The starting design is a 112-residue nanobody, and its target is a DUF1573 domain-containing protein from Bacteroidia, possibly just one domain of it. At the outset, the nanobody has no reliably predicted way of sitting on the target. All structures and binding effects here, however plausible, are computed and not measured.

Target sequence: MKVSFILLITLIFSACSGGGEQQSGTSVNNQKNATPAAFDFVEEIHNFGELIAGEKVIYSFPFTNTGGSDIKIEKAESECVCLEISFDQKAIKPGEKGLLRVVYDTSGLFGTQFQMFRISANNGTLTKELAVTADVRNENIIYQ

Starting nanobody: EVQLVESGGGLVQAGGSLRLSCVASGITISDNVMAWYRQPPGNERDWVATILKDGPKYADSVKGRFTVSRDNAKNTLYLQMNSLEPEDTATYYCWDVTNKIWGQGTLVTVSS

Predicted structure:
Amino acid sequence: MKVSFILLITLIFSACSGGGEQQSGTSVNNQKNATPAAFDFVEEIHNFGELIAGEKVIYSFPFTNTGGSDIKIEKAESECVCLEISFDQKAIKPGEKGLLRVVYDTSGLFGTQFQMFRISANNGTLTKELAVTADVRNENIIYQ
Amino acid sequence: EVQLVESGGGLVQAGGSLRLSCVASGITISDNVMAWYRQPPGNERDWVATILKDGPKYADSVKGRFTVSRDNAKNTLYLQMNSLEPEDTATYYCWDVTNKIWGQGTLVTVSS
Repeated sequence: MKVSFILLITLIFSACSGGGEQQSGTSVNNQKNATPAAFDFVEEIHNFGELIAGEKVIYSFPFTNTGGSDIKIEKAESECVCLEISFDQKAIKPGEKGLLRVVYDTSGLFGTQFQMFRISANNGTLTKELAVTADVRNENIIYQ
Repeated sequence: EVQLVESGGGLVQAGGSLRLSCVASGITISDNVMAWYRQPPGNERDWVATILKDGPKYADSVKGRFTVSRDNAKNTLYLQMNSLEPEDTATYYCWDVTNKIWGQGTLVTVSS
């Protein structure tokens, strides 16, 4: 018999046993079943276009927390010292928006650039890789 | 109107190969930064490869197995995927980084 892949929706859900039911007791909130936090970035690679070497440019990557738990960003790492990434230290709640601010210093760079970085949140359980790109040219081209 | 349309996905056994295509219309992609991403079932979207003027860049998980290229005469980006593994199962998307346009995706399923 062929298994149809109707992975349909089984969504049942379960019980929304959301708490309501009085079972108050000592243990109170158990959010162990909360949906995990999730980043939703519309743009995961930002293209600065053409830059002249030595320019410093800034872009903030907007995202939404589309999960069910807070996002607390703890670090950002990149292999190139040309990127400086900053982020809000407070948690981003479900449904809220946040920004990752990137300062990109093109000093000493030349040609087509692609620079990745990684952010880590929630004690390392949530990570995301992002990038910036640009075409960096020298100052020999005169803009009149 | 501008579109990116992926094709070439399908079911393949582990160790096999597939070649994905991403055909652009409404824009010329020959000078654009283009990328491939994939979204495994139930997981977030992951970067796979980017093609730049000076060559491609690859995620470590696919380096040596996947090759990105483009054919300017056909306005098409390709992803050649060799030595496929079950972990490569995902919907694959192309992304025009310059124009900020996603394609609709093509599903690749790798069975063991």

Residues are numbered sequentially along each chain, not by an antibody scheme. Each round changes the template, meaning the best design so far, and is compared with it.

## Round 1

Q: What does Leu52His + Val97Gln do to the nanobody?

A: The pair ranks worse and is dropped. It makes hydrophobic side chains in the binding loops CDR2 and CDR3 more polar. The pose is uncertain before and after, so contacts cannot say which change matters.

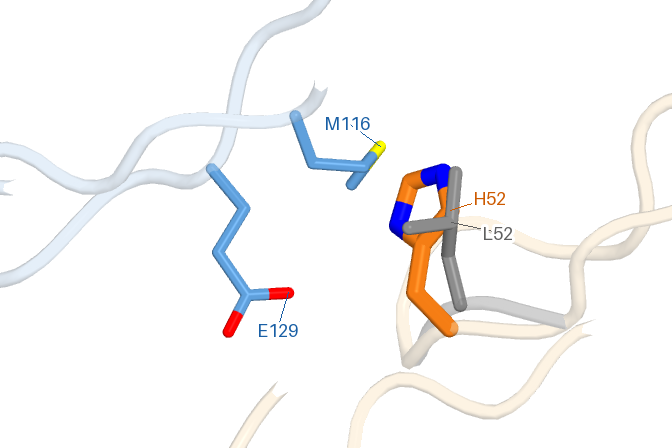
Leu52His near target Met116 and Glu129, with the old binder laid onto the new pose (old side chain gray, new orange, target blue). Throughout, dashed lines are the polar contacts of just the one model drawn; the text counts only contacts that most of the models share.

## Round 2

Q: How does Leu52Pro fare?

A: The calculation disfavors it, so Leu52 stays. Proline restricts the backbone and removes its NH, which may not suit CDR2, but there is no dependable pose to check this against.

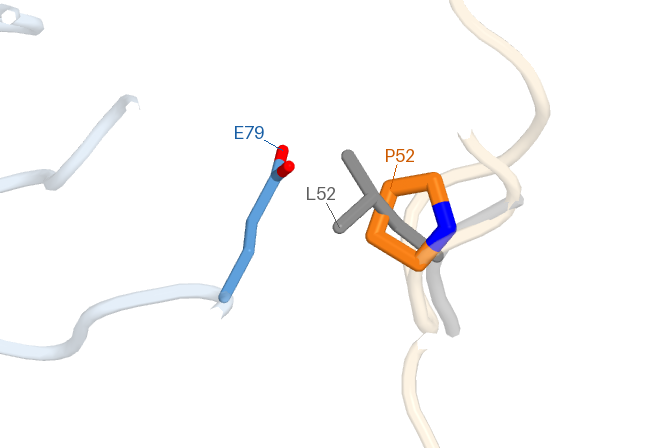
Leu52Pro near target Glu79, with the old binder laid onto the new pose.

## Round 3

Q: What follows from Ala35Leu + Thr50Met?

A: Together they are expected to hurt, and neither is kept. Both add hydrophobic bulk, in CDR1 and CDR2 respectively, yet the nanobody's placement remains unresolved.

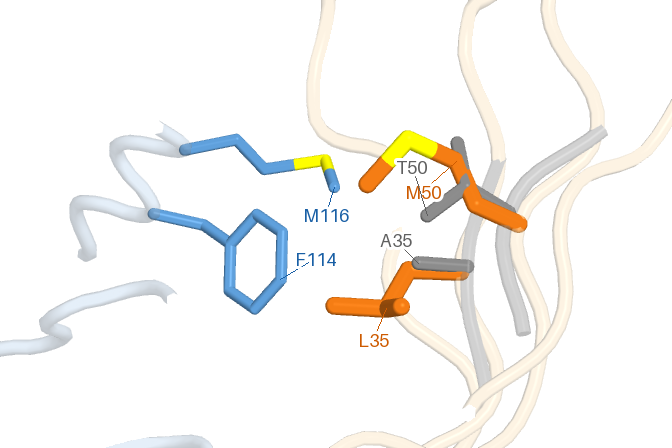
Thr50Met and Ala35Leu near target Phe114 and Met116, with the old binder laid onto the new pose.

## Round 4

Q: And Ala35Ile on its own?

A: It ranks worse, leaving the template as it is. Position 35 may have little room for a branched side chain, though without a settled pose this is only an inference.

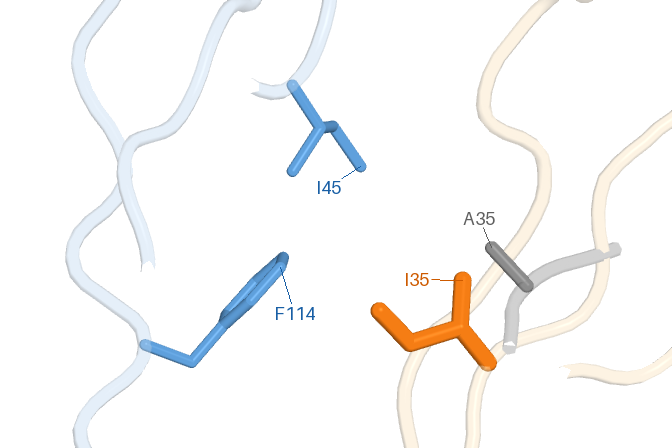
Ala35Ile with target Ile45 and Phe114.

## Round 5

Q: What is the effect of Val33Ala?

A: It is expected to reduce affinity, so Val33 remains. The change trims hydrophobic surface from CDR1, but neither version docks clearly enough to reveal a lost contact.

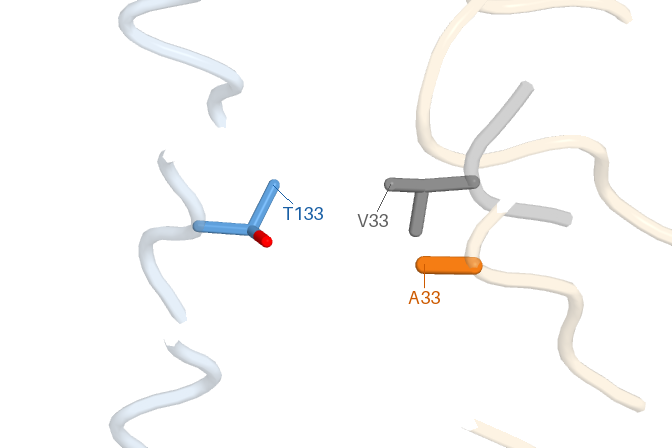
Val33Ala with target Thr133.

## Round 6

Q: How does Lys100Tyr compare?

A: This change is disfavored and set aside. An aromatic ring replaces a flexible positive side chain in CDR3. The charge may matter, but the pose is still too uncertain to identify a partner.

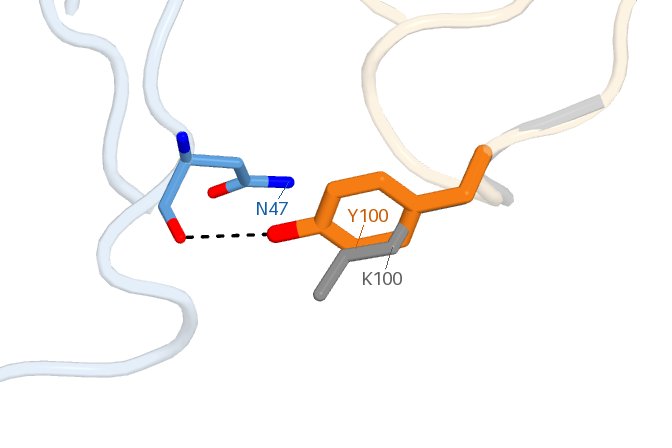
Lys100Tyr near target Asn47, with the old binder laid onto the new pose.

## Round 7

Q: What about Leu52Val + Lys100Leu?

A: The combination ranks worse, and the starting design remains the template. One change shortens a CDR2 side chain and the other removes a CDR3 charge. With no trustworthy pose, their effects cannot be separated.

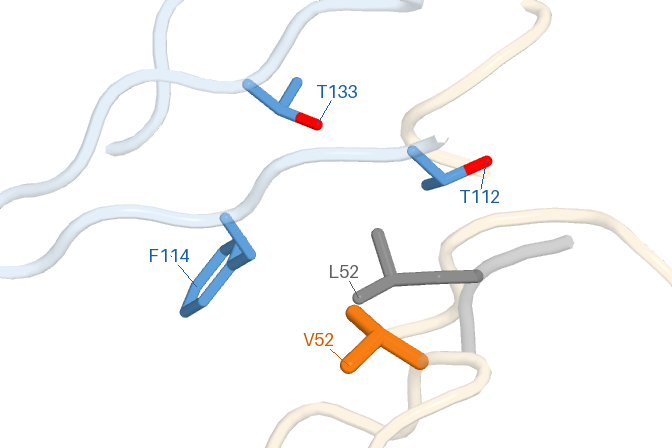
Leu52Val with target Thr112, Phe114 and Thr133.

## Round 8

Q: What happens with Asp31Ser + Lys57Arg?

A: The pair is expected to enhance affinity greatly and becomes the template. A credible pose now emerges, with the nanobody's Arg57, in CDR2, lying against Phe114 on a target strand. Arginine's flat, positive guanidinium group is well suited to an aromatic ring.

Ser31, in CDR1, makes no lasting contact with the target, although losing a negative charge could help near acidic residues. Arg57 offers the more visible explanation, but the gain belongs to the pair.

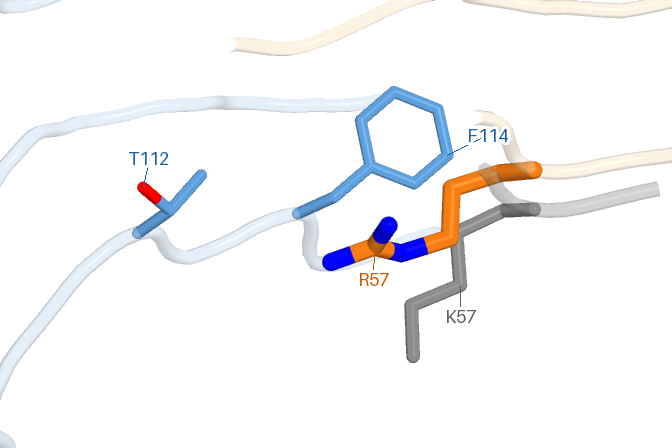
Lys57Arg with target Thr112 and Phe114.

## Round 9

Q: How does Asn32Asp + Pro56Thr fare?

A: It ranks worse and is not carried forward. Neither position, in CDR1 or CDR2, touches the target consistently before or after. The nanobody's Asp54 even gains a hydrogen bond to target Thr112, so the contacts do not explain the decline. Added charge or a looser CDR2 might be responsible.

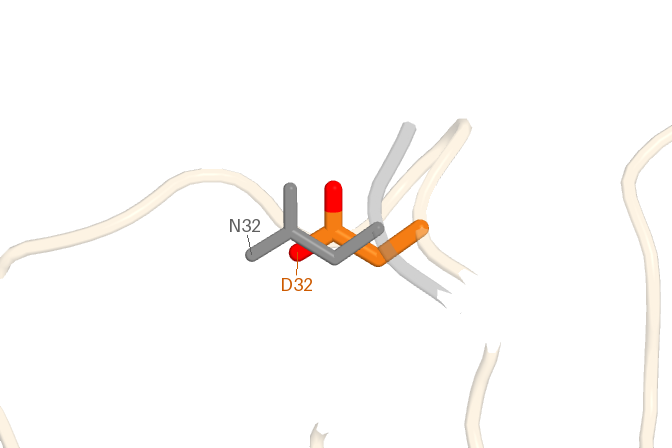
Asn32Asp, with no target residue close enough to be drawn.

## Round 10

Q: What does Trp95Leu do?

A: The calculation favors it, and Leu95 joins the template. Trp95, at the base of CDR3, rests against Glu43 in a target loop, whereas leucine has no persistent target contact. Lost contact does not itself explain a gain. Perhaps the smaller side chain lets its neighbors settle more comfortably.

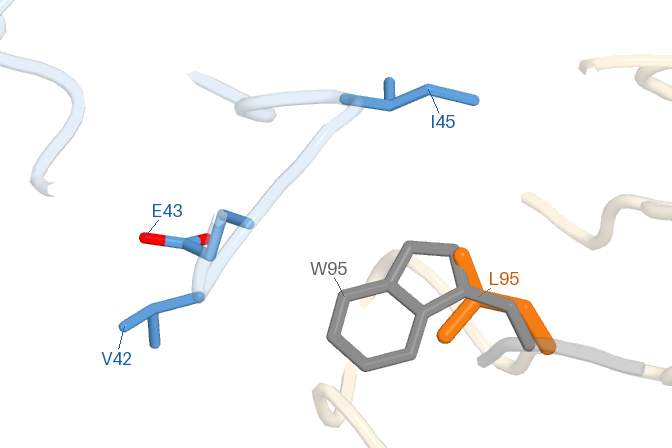
Trp95Leu with target Val42, Glu43 and Ile45.

## Round 11

Q: What is the result of Val33Thr + Lys100Ser?

A: The pair is expected to hurt considerably, so both changes are dropped. The nanobody's Lys100 lies along target Glu43 and forms a salt bridge with it, while short, neutral serine only grazes it. Val33 brushes target Asn47 and Thr133, and threonine loses even that light touch.

The broken salt bridge is the likelier cause, consistent with the poorer ranking of the tyrosine and leucine variants at position 100. A contribution from position 33 cannot be excluded.

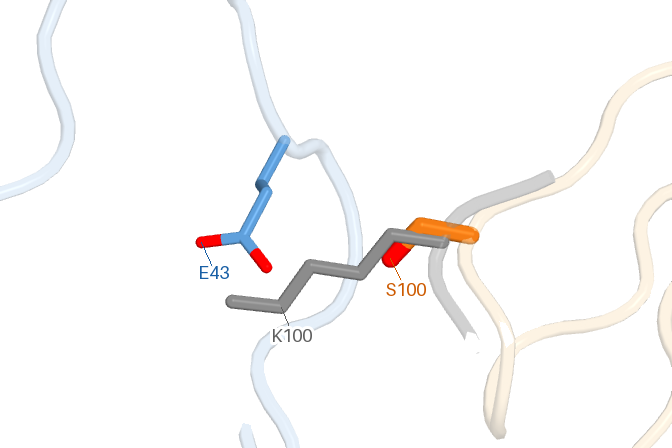
Lys100Ser with target Glu43.

## Round 12

Q: How does Arg57His compare?

A: Histidine ranks worse, and Arg57 stays. Both rest against target Phe114, so contact alone does not distinguish them. Histidine is shorter and mostly neutral, while the original lysine is charged but has no flat end. Arginine may suit this site by combining reach, charge and a planar group.

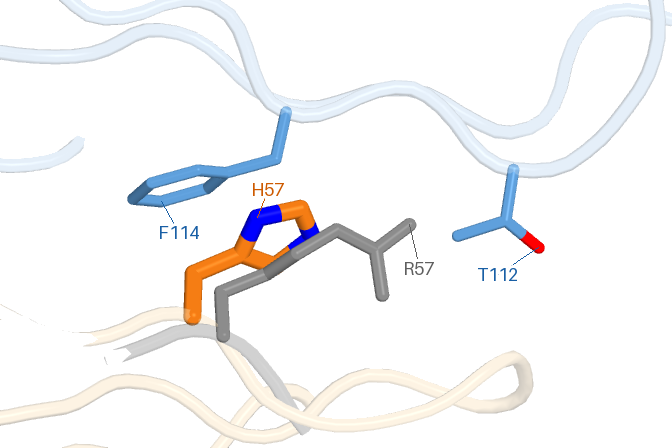
Arg57His with target Thr112 and Phe114.

## Round 13

Q: What comes of Thr98Asp?

A: It is expected to enhance affinity and enters the template. Thr98, in CDR3, only skims Asn47 on a target strand, whereas Asp98 forms a hydrogen bond with it. A carboxylate is a good acceptor for an asparagine amide, which plausibly accounts for the gain.

Elsewhere, the nanobody's Leu52 comes to rest on target Thr133, while its Glu44 loses a hydrogen bond to the backbone of target Phe39. The interface therefore seems to adjust beyond the changed residue.

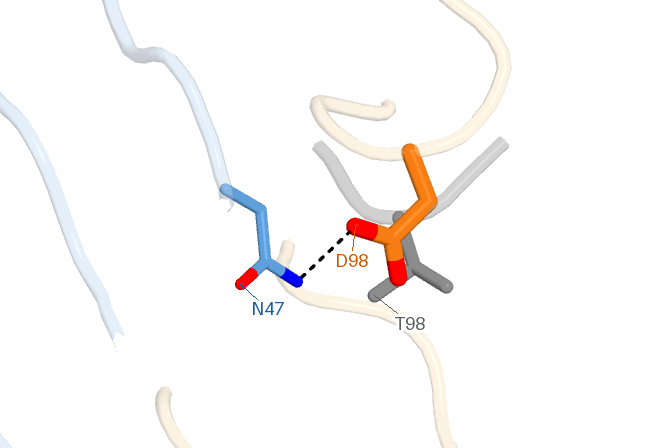
Thr98Asp with target Asn47.

## Round 14

Q: What does Ala35Leu + Asp54Arg do?

A: It is strongly disfavored, and the template stands. Beforehand, the nanobody's Ala35 lightly touches target Ile45 and its Asp54 sits against target Thr112. Afterward, no reliable pose remains.

Crowding at position 35 would fit the earlier leucine and isoleucine results. Position 54 also grows and reverses its charge, however, so either change could be responsible.

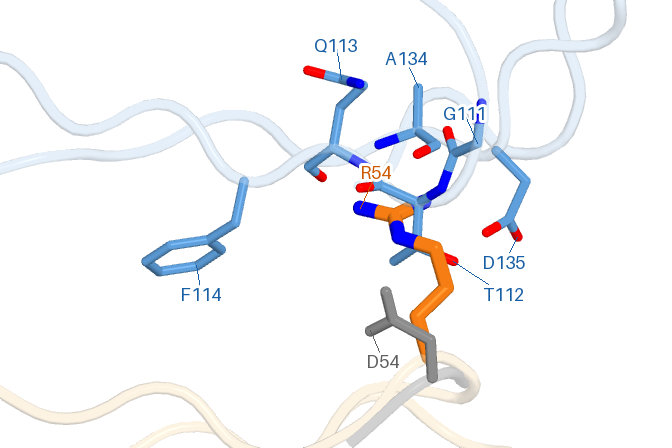
Asp54Arg laid onto the earlier design's pose, with target Gly111, Thr112, Gln113, Phe114, Ala134 and Asp135.

## Round 15

Q: How does Val97Pro fare?

A: Proline ranks far worse and is discarded. Like valine, it sits against target Ile45, but the nanobody loses both the Lys100 salt bridge to target Glu43 and the Leu52 contact with target Thr133. Proline probably reshapes CDR3, preserving the local contact while displacing others.

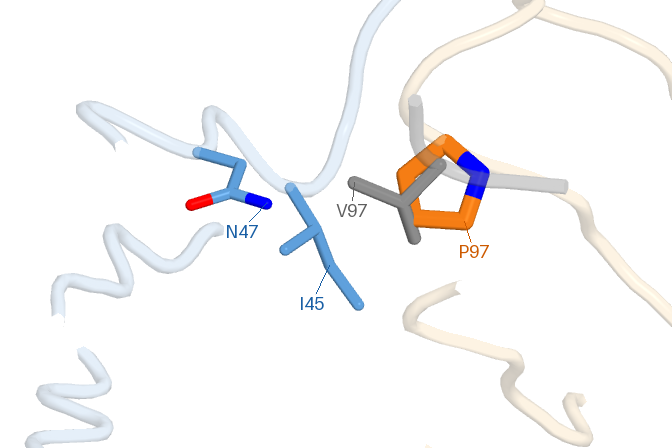
Val97Pro with target Ile45 and Asn47.

## Round 16

Q: And Val97Met?

A: A large reduction in affinity is expected, so Val97 is retained. Valine nestles against target Ile45, but with methionine the whole pose becomes uncertain. Hydrophobicity alone seems insufficient here. Taken with the proline result and the earlier glutamine pair, this suggests a need for a compact side chain on an undistorted backbone.

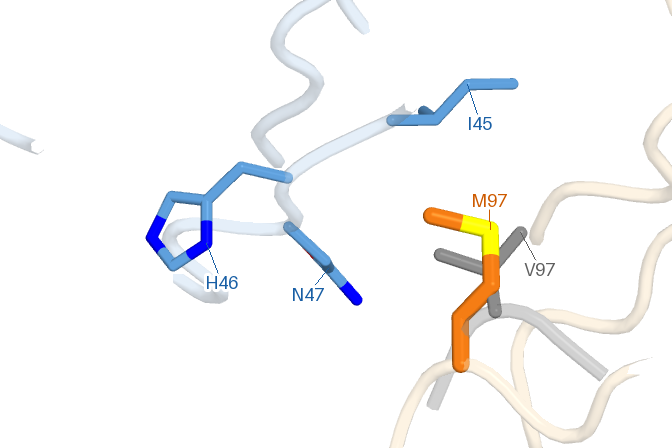
Val97Met with target Ile45, His46 and Asn47.

## The final design

The best design overall is the template from round 13, carrying Asp31Ser + Lys57Arg + Trp95Leu + Thr98Asp. It ranks far better than the start, and its interface is predicted with confidence.

Final nanobody: EVQLVESGGGLVQAGGSLRLSCVASGITISSNVMAWYRQPPGNERDWVATILKDGPRYADSVKGRFTVSRDNAKNTLYLQMNSLEPEDTATYYCLDVDNKIWGQGTLVTVSS

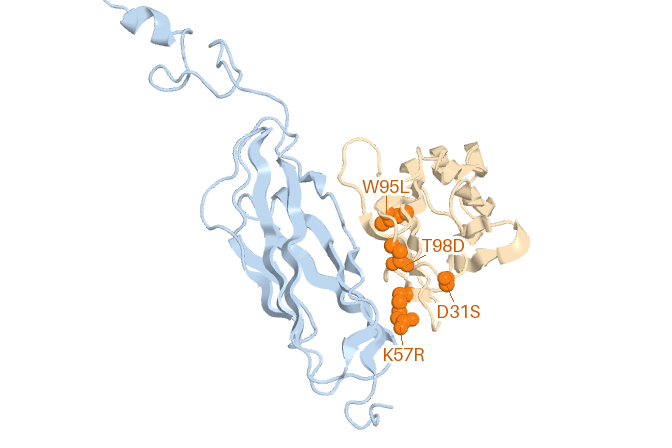
The final complex, with the target pale blue, the binder pale orange and side chains that differ from the start as orange spheres.

## What this target wants

The predictions favor a binder that covers the hydrophobic strand residues Ile45, Phe114 and Met116 of the target and meets the polar groups around them. Target Phe114 is surrounded by the nanobody's Trp47, Thr50, Leu52 and Arg57, with Trp47 also reaching target Met116. Arginine is preferred at position 57. Leucine is preferred at 52, where it also touches target Thr112 and Thr133, and the nanobody's Asp54 adds to the cover on Thr112.

In CDR3, the calculation favors compact valine at 97 against target Ile45, an acceptor such as aspartate at 98 for target Asn47, and a long positive side chain at 100 for target Glu43. At 95, leucine is preferred to tryptophan.

The framework contributes too, although these positions are not varied. The nanobody's Tyr37 lies against target Glu44 and Ile45, and its Trp102 against target Glu44. Its Arg45 forms a salt bridge with that same glutamate and a backbone hydrogen bond with target Lys128.

The predictions argue against extra bulk at nanobody position 35, replacing Val33 or Leu52, proline or a longer side chain at 97, and removing the charge at 100. A change is best judged across the whole interface, since keeping or adding a local contact can still leave a design ranking worse.